Fitting a nanobody to a dinitrogenase cofactor biosynthesis protein

The surface this nanobody covers is a stretch of beta sheet, flanked by a loop and the start of a helix. Phenylalanine, leucine and methionine give the strands an oily patch, with charged side chains around it. The target is a dinitrogenase iron-molybdenum cofactor biosynthesis domain-containing protein from Methanobacteriales.

Target sequence: MKIAVASTDGKVIDLHFGDANRFLIFELEDGEGKFQEMREKTSIPLNNHQERWVASIDLINDCKAVLCNKIGDEPTIELRKLGIKPIQLDCDVKDAIEECSKHLLN

Starting nanobody: EVQLVESGGGLVQPGRSLTLSCAASGFTISDLYVGWYRQAPGKQRELVAAILYDFTSYADSVKGRFTISRDNAKNSIYLQMNSLRPEDTALYYCAALPFRSGLYYWGQGTQVTVSS

This is the structural model for those sequences.
Amino acid sequence: MKIAVASTDGKVIDLHFGDANRFLIFELEDGEGKFQEMREKTSIPLNNHQERWVASIDLINDCKAVLCNKIGDEPTIELRKLGIKPIQLDCDVKDAIEECSKHLLN
Amino acid sequence: EVQLVESGGGLVQPGRSLTLSCAASGFTISDLYVGWYRQAPGKQRELVAAILYDFTSYADSVKGRFTISRDNAKNSIYLQMNSLRPEDTALYYCAALPFRSGLYYWGQGTQVTVSS
Repeated sequence: MKIAVASTDGKVIDLHFGDANRFLIFELEDGEGKFQEMREKTSIPLNNHQERWVASIDLINDCKAVLCNKIGDEPTIELRKLGIKPIQLDCDVKDAIEECSKHLLN
Repeated sequence: EVQLVESGGGLVQPGRSLTLSCAASGFTISDLYVGWYRQAPGKQRELVAAILYDFTSYADSVKGRFTISRDNAKNSIYLQMNSLRPEDTALYYCAALPFRSGLYYWGQGTQVTVSS
């Protein structure tokens, strides 16, 4: 299954879901995470909060979970309607992927 | 000064191998996101291979033929390119995310030409 990670540089989970310009995509399989790609928003500025988190959802709507530092109530509700689990974390990407491989598969 | 310098490009025949190098200066390459990208004439730049920590990723068109690696002692990233095809002809760049700003730093590129 695919998971998305909101991260500025790929090392730490440091981005608010709606403000994230970048998501790393991992495939979780057999208790391990495989890095697939880095997805980035276009360079077009988004001034409306709803437009920003809608753009985030559109970028990762094929994932089953999204790891981010913070997330608001409205995007949380919308993600759950889409079957995407929002997970708030403040740790290194490497540690988060290892932990998610163990828990989300159980 | 922060720099990425690619080397190892050239003209080679189909089926042959080539190793590209990306030497970093002004920052430490360990654990960072680094990608090899390529741009052929008239096409958009595409990611070829990436490394982040010990995770690696490859474009489908190069899986099984190309290998990305990191040598922390030499502060360098490599792209081993085997079984080269004419469609691999492109200008190859390395790019990194060395700082928490999230700004990409790019090399100037090295040309790879695969032709009979």

Residues are numbered sequentially along each chain, without an antibody numbering scheme. At the start, the binder's CDR1 loop touches target K11, F35 and M38. CDR2 lies over target L24, F26 and F35, while CDR3 meets the charged target residues D9, D14, R22 and E40. All structures and binding outcomes here come from computational prediction, and none has been measured.

Design 1. Q: Binder D54, in CDR2, has no consistent contact with the target. If the starting design acquires D54E, which way does predicted binding move? A: Probably nowhere, so the starting design stays. The longer glutamate reaches target K94 to form a salt bridge, but an exposed charge pair may gain little over contact with water.

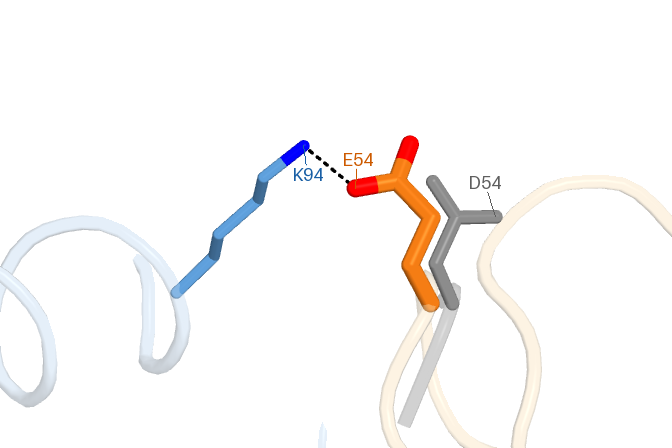
Binder D54E beside target K94, with the old side chain gray, the new one orange and the target residue blue. These views use one predicted model apiece and draw its polar contacts as dashes; the text counts only contacts that most of the models share.

Design 2. Q: Binder L52, in CDR2, rests against target G10 and L24. Is binding impaired by L52I? A: Not at all; predicted binding is greatly enhanced, and this becomes the best design so far. Isoleucine touches target G10 and F35, and binder F55 gains contact with target K94. Branching closer to the backbone may seat CDR2 better on the oily patch.

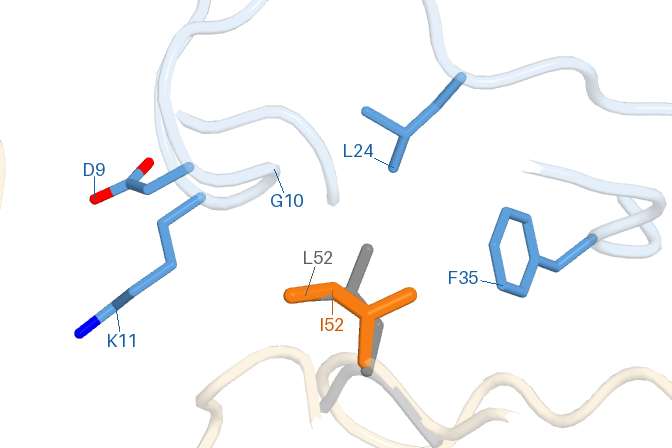
Binder L52I with target D9, G10, K11, L24 and F35.

Design 3. Q: Binder F99, in CDR3, only grazes target D9. Is the F99G variant a stronger binder? A: No, it is predicted to be much weaker. Glycine just brushes target T8 and D9, so direct contacts hardly explain the drop. The ring may support the shape of CDR3, which flexible glycine could loosen.

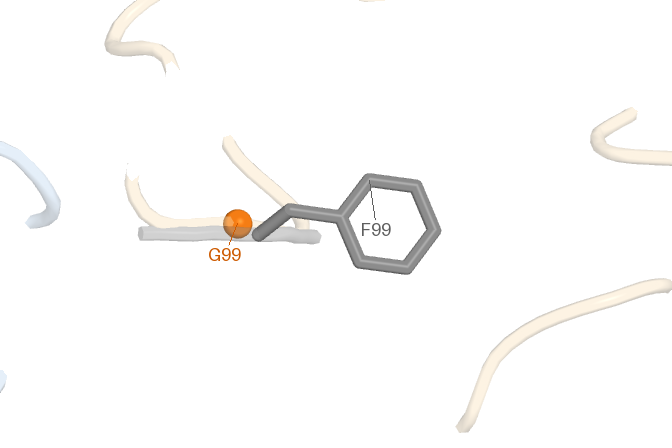
Binder F99G, with no target residue close enough to draw.

Design 4. Q: Binder R100, in CDR3, forms salt bridges with target D9 and D14. How would you describe the impact of R100Y? A: Strongly negative, by prediction. Tyrosine lies against target T8, the binder shifts, and binder Y53 loses its hydrogen bond to the target K11 backbone. Removing a positive charge beside two aspartates probably contributes.

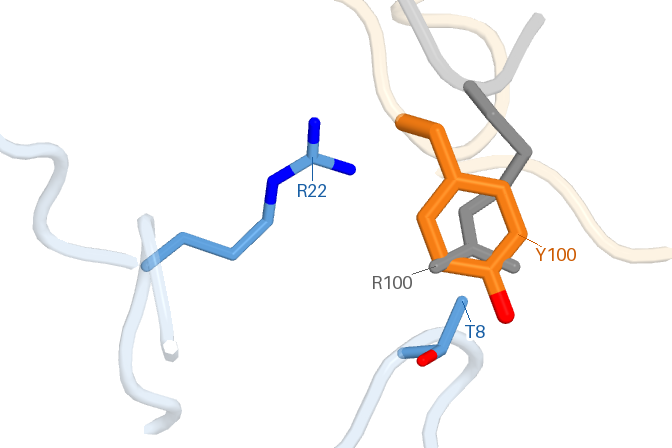
Binder R100Y with target T8 and R22, the old binder laid onto the new pose.

Design 5. Q: Binder Y53, in CDR2, touches target K11 and K94 and hydrogen-bonds to the K11 backbone. What happens if we go with Y53A? A: Predicted binding gets much weaker. In a shifted pose, alanine touches only target G10. Binder D31 gains a salt bridge to target K11, but binder L32 loses its contact there and binder Y33 leaves target F35. The ring may help brace this version of the interface.

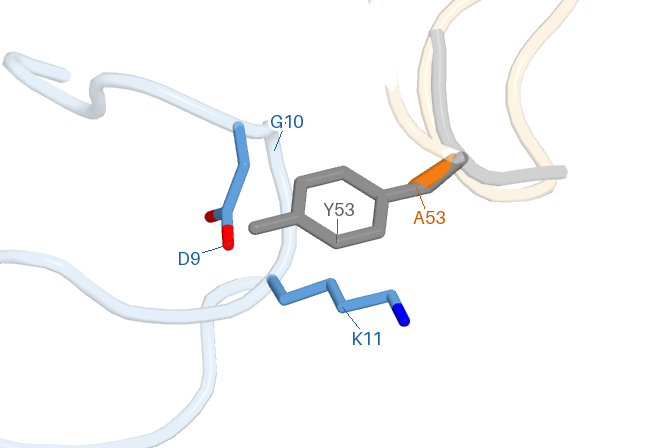
Binder Y53A with target D9, G10 and K11, the old binder laid onto the new pose.

Design 6. Q: Binder Y104, in CDR3, leans on target E40 and hydrogen-bonds to it. If the best design so far acquires Y104R, which way does binding move? A: Sharply downward, the prediction says. The binder cannot be placed reliably, so its new contacts are unknown. Arginine could in principle pair with glutamate, but the site seems to need tyrosine's shape.

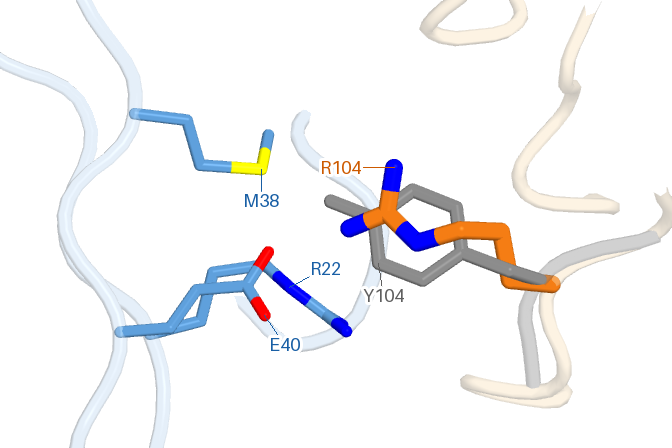
Binder Y104R with target R22, M38 and E40, the variant laid onto the earlier pose.

Design 7. Q: Binder S57, in CDR2, sits against target F35 and Q36. Is binding impaired by S57L? A: Yes, predicted binding is badly impaired, and no dependable pose emerges. A plausible reason is that leucine is too bulky for a position so close to the target strand.

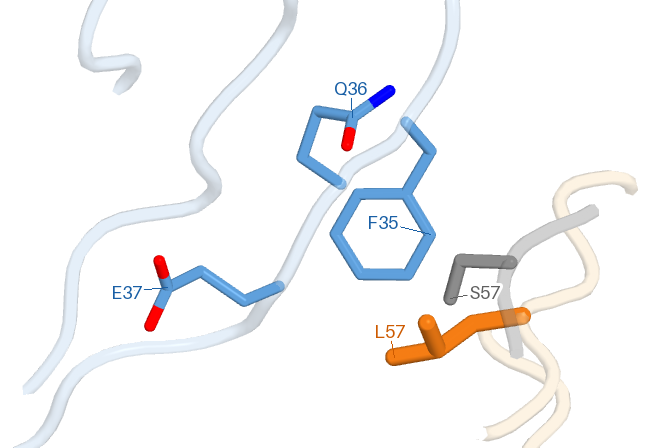
Binder S57L with target F35, Q36 and E37.

Design 8. Q: Binder Y53 contacts target K11 and K94, and binder R100 pairs with target D9 and D14. Is a variant with both Y53A and R100Y a stronger binder? A: No, it is predicted to be weaker. The pose shifts, with alanine on target G10 and tyrosine skimming target R22. The loss is smaller than for either substitution alone, so their costs do not simply add. The contacts do not show why.

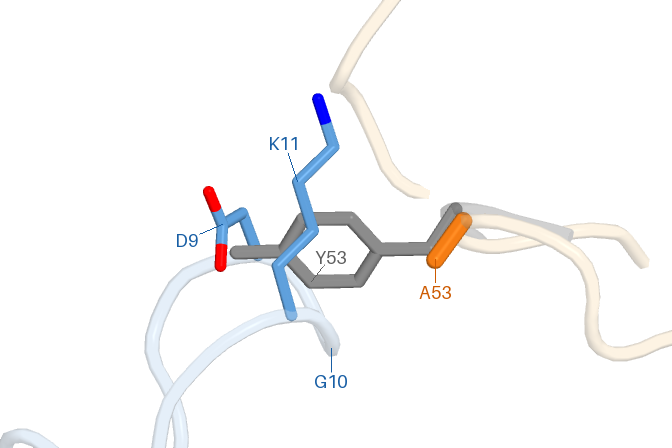
Binder Y53A with target D9, G10 and K11, the old binder laid onto the new pose.

Design 9. Q: Binder G102, in CDR3, hydrogen-bonds through its backbone to target R22. What is the impact of G102D on predicted binding? A: Negligible, most likely, and it is not kept. Aspartate forms a salt bridge with target R22 as the pose shifts. Binder I52 gains target D9 and L24, while binder Y53 loses its hydrogen bond, so gains and losses may cancel.

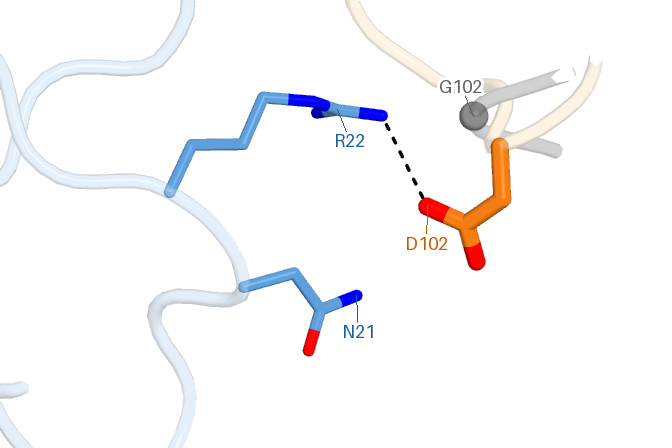
Binder G102D with target N21 and R22, the old binder laid onto the new pose.

Design 10. Q: Binder F99 makes only glancing contact with target D9. What happens if we go with F99L? A: Computed binding gets much weaker. Leucine settles against target T8 and D9, but the binder shifts and its F55 loses target I97. Taken with the glycine result, this suggests that the position needs a ring, and that hydrophobicity alone is insufficient.

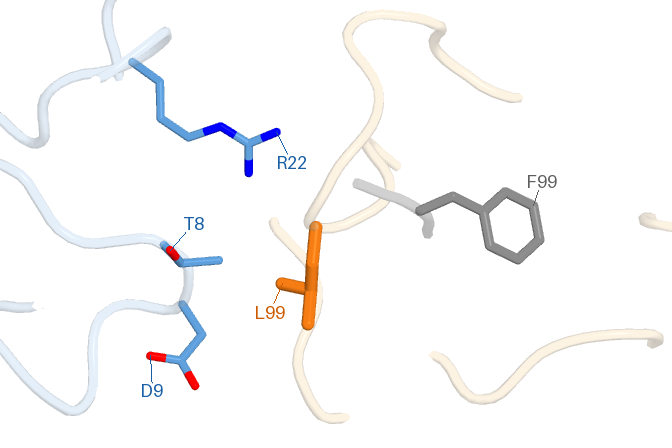
Binder F99L with target T8, D9 and R22, the old binder laid onto the new pose.

Design 11. Q: Binder S57 touches target F35 and Q36, and binder R100 bridges to target D9 and D14. With S57A and R100Y together, which way does binding move? A: Far downward, by prediction. Alanine keeps serine's neighbors, while tyrosine finds no stable partner. R100Y is already very costly alone, so this says little about S57A.

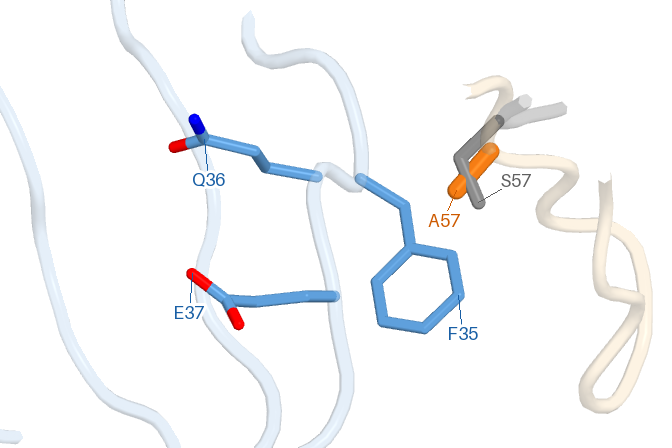
Binder S57A with target F35, Q36 and E37.

Design 12. Q: Binder P98, in CDR3, makes no lasting contact with the target. Is binding impaired by P98D? A: No, predicted binding is enhanced, and P98D joins L52I in the best design so far. Aspartate has no lasting target contact either, but the interface rearranges. Binder I52 gains target D9 and L24, binder Y53 loses its hydrogen bond, and binder D31 approaches the like-charged target D9. These mixed changes do not explain the gain, though replacing rigid proline may let CDR3 settle differently.

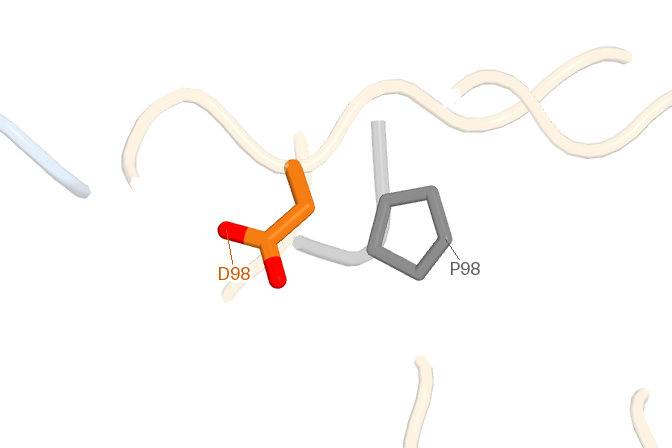
Binder P98D, the old binder laid onto the new pose, with no target residue close enough to draw.

Design 13. Q: Binder Y53 now touches target G10 and K11, and binder L97, in CDR3, touches target R22. Is a variant with Y53F and L97F a stronger binder? A: No, it is predicted to be far weaker, and its placement is uncertain. A ring at binder position 97 may crowd the sheet, but the two substitutions cannot be separated.

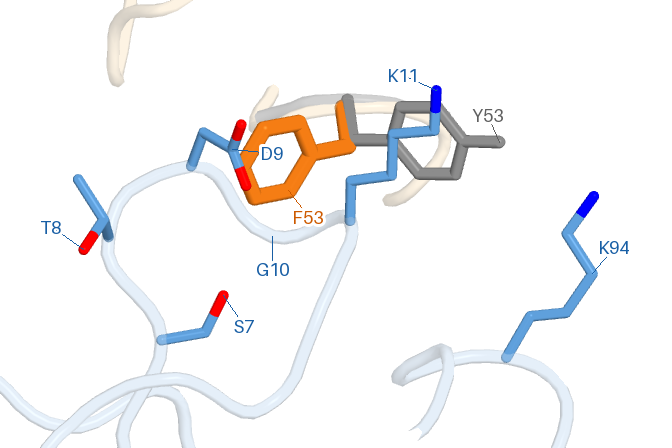
Binder Y53F with target S7 to K11 and K94, the variant laid onto the earlier pose.

Design 14. Q: Binder L97 touches target R22. Binder F99 now lies against target T8, R22, L24 and M38, with its backbone hydrogen-bonded to R22. How would you describe the impact of L97H with F99Q? A: Strongly negative for predicted binding. Histidine hydrogen-bonds to target R22 and E40, and glutamine to target R22. Those bonds may not repay the cost of burying polar groups in place of oily ones, though neither substitution can be blamed alone.

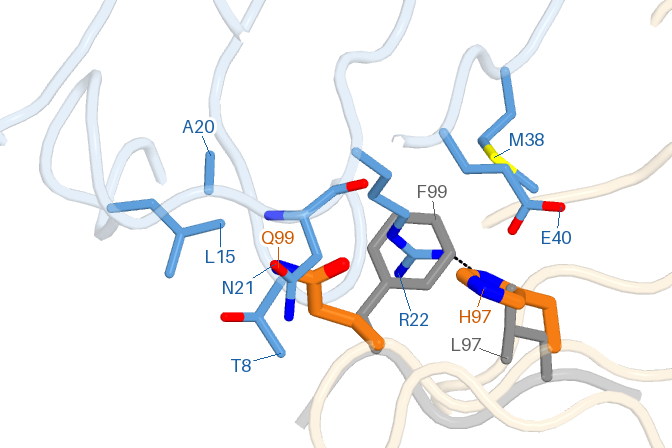
Binder L97H and F99Q with target T8, L15, A20, N21, R22, M38 and E40.

Design 15. Q: In the best design so far, binder R100 rests on target T8 without its earlier salt bridges. What happens if we go with R100Y here? A: Predicted binding gets weaker. Tyrosine holds no consistent contact, and binder F99 loses its packing against target R22 and L24. Arginine's value seems to go beyond salt bridges, perhaps by helping to position the loop.

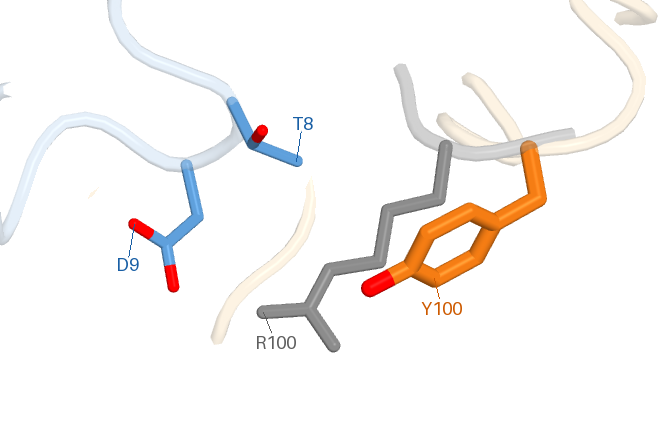
Binder R100Y with target T8 and D9.

Design 16. Q: Binder Y53 touches target G10 and K11, and binder F99 touches target T8, R22, L24 and M38. With Y53A and F99Y, which way does predicted binding move? A: Upward, and both are carried into the new best design so far. Alanine touches target G10, tyrosine lies against target T8 and D9, and binder L97 gains target M38. Position 99 keeps a ring, and Y53 may be easier to spare now that its hydrogen bond is already gone. The credit belongs to the pair.

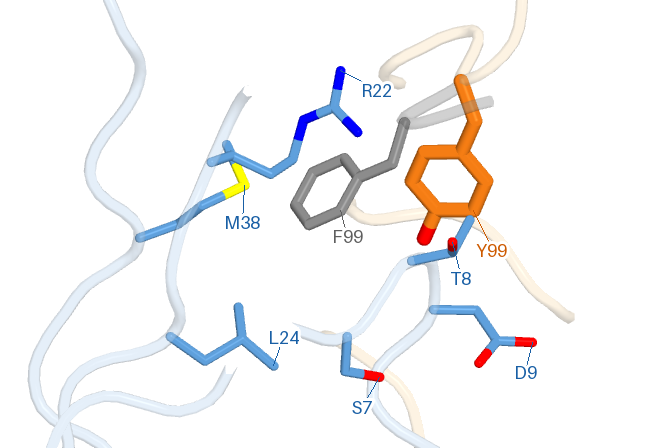
Binder F99Y with target S7, T8, D9, R22, L24 and M38.

Design 17. Q: Binder L97 sits against target R22 and M38. Is binding impaired by L97I? A: Yes, predicted binding is impaired, so leucine stays. Isoleucine keeps target R22 but loses M38, suggesting that leucine's shape spans the two better.

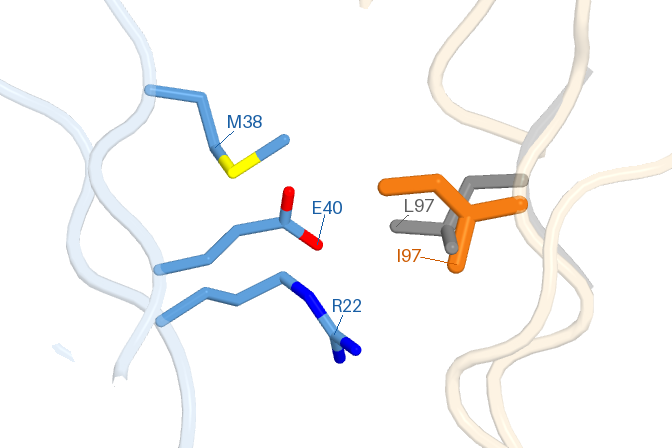
Binder L97I with target R22, M38 and E40.

The best overall is design 16, which carries L52I, Y53A, P98D and F99Y. It is predicted to bind far better than the starting nanobody, and its interface is modelled with confidence.

Final sequence: EVQLVESGGGLVQPGRSLTLSCAASGFTISDLYVGWYRQAPGKQRELVAAIIADFTSYADSVKGRFTISRDNAKNSIYLQMNSLRPEDTALYYCAALDYRSGLYYWGQGTQVTVSS

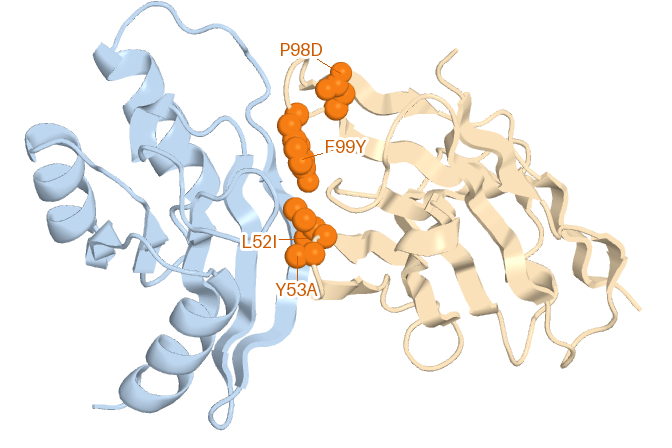
The whole final complex, with the target pale blue, the binder pale orange and side chains that differ from the start as orange spheres.

So what does this target want? The predictions favor closely fitted hydrophobic side chains over its strands. Binder I52 covers target D9, G10, L24 and F35, and binder F55 meets target F26, F35, V93 and K94. Binder Y33 and L97 share target M38. Shape matters, with isoleucine preferred at binder position 52 and leucine at 97.

Around that core, the predictions favor a small binder residue at 57, an aromatic ring at 99 beside target T8 and D9, and tyrosine at 104 against target E40. Binder D31 pairs with target K11, though its contribution is untested. Aspartate beats proline at binder position 98, and arginine beats tyrosine at 100, although neither has a consistent target contact in the final complex.

The binder changes they disfavor are leucine at 57, arginine at 104, losing the ring at 99, and making 97 and 99 polar together. Alanine at 53 is favored only in the company of P98D and F99Y. An added salt bridge or hydrogen bond is not enough by itself to raise predicted affinity on this surface.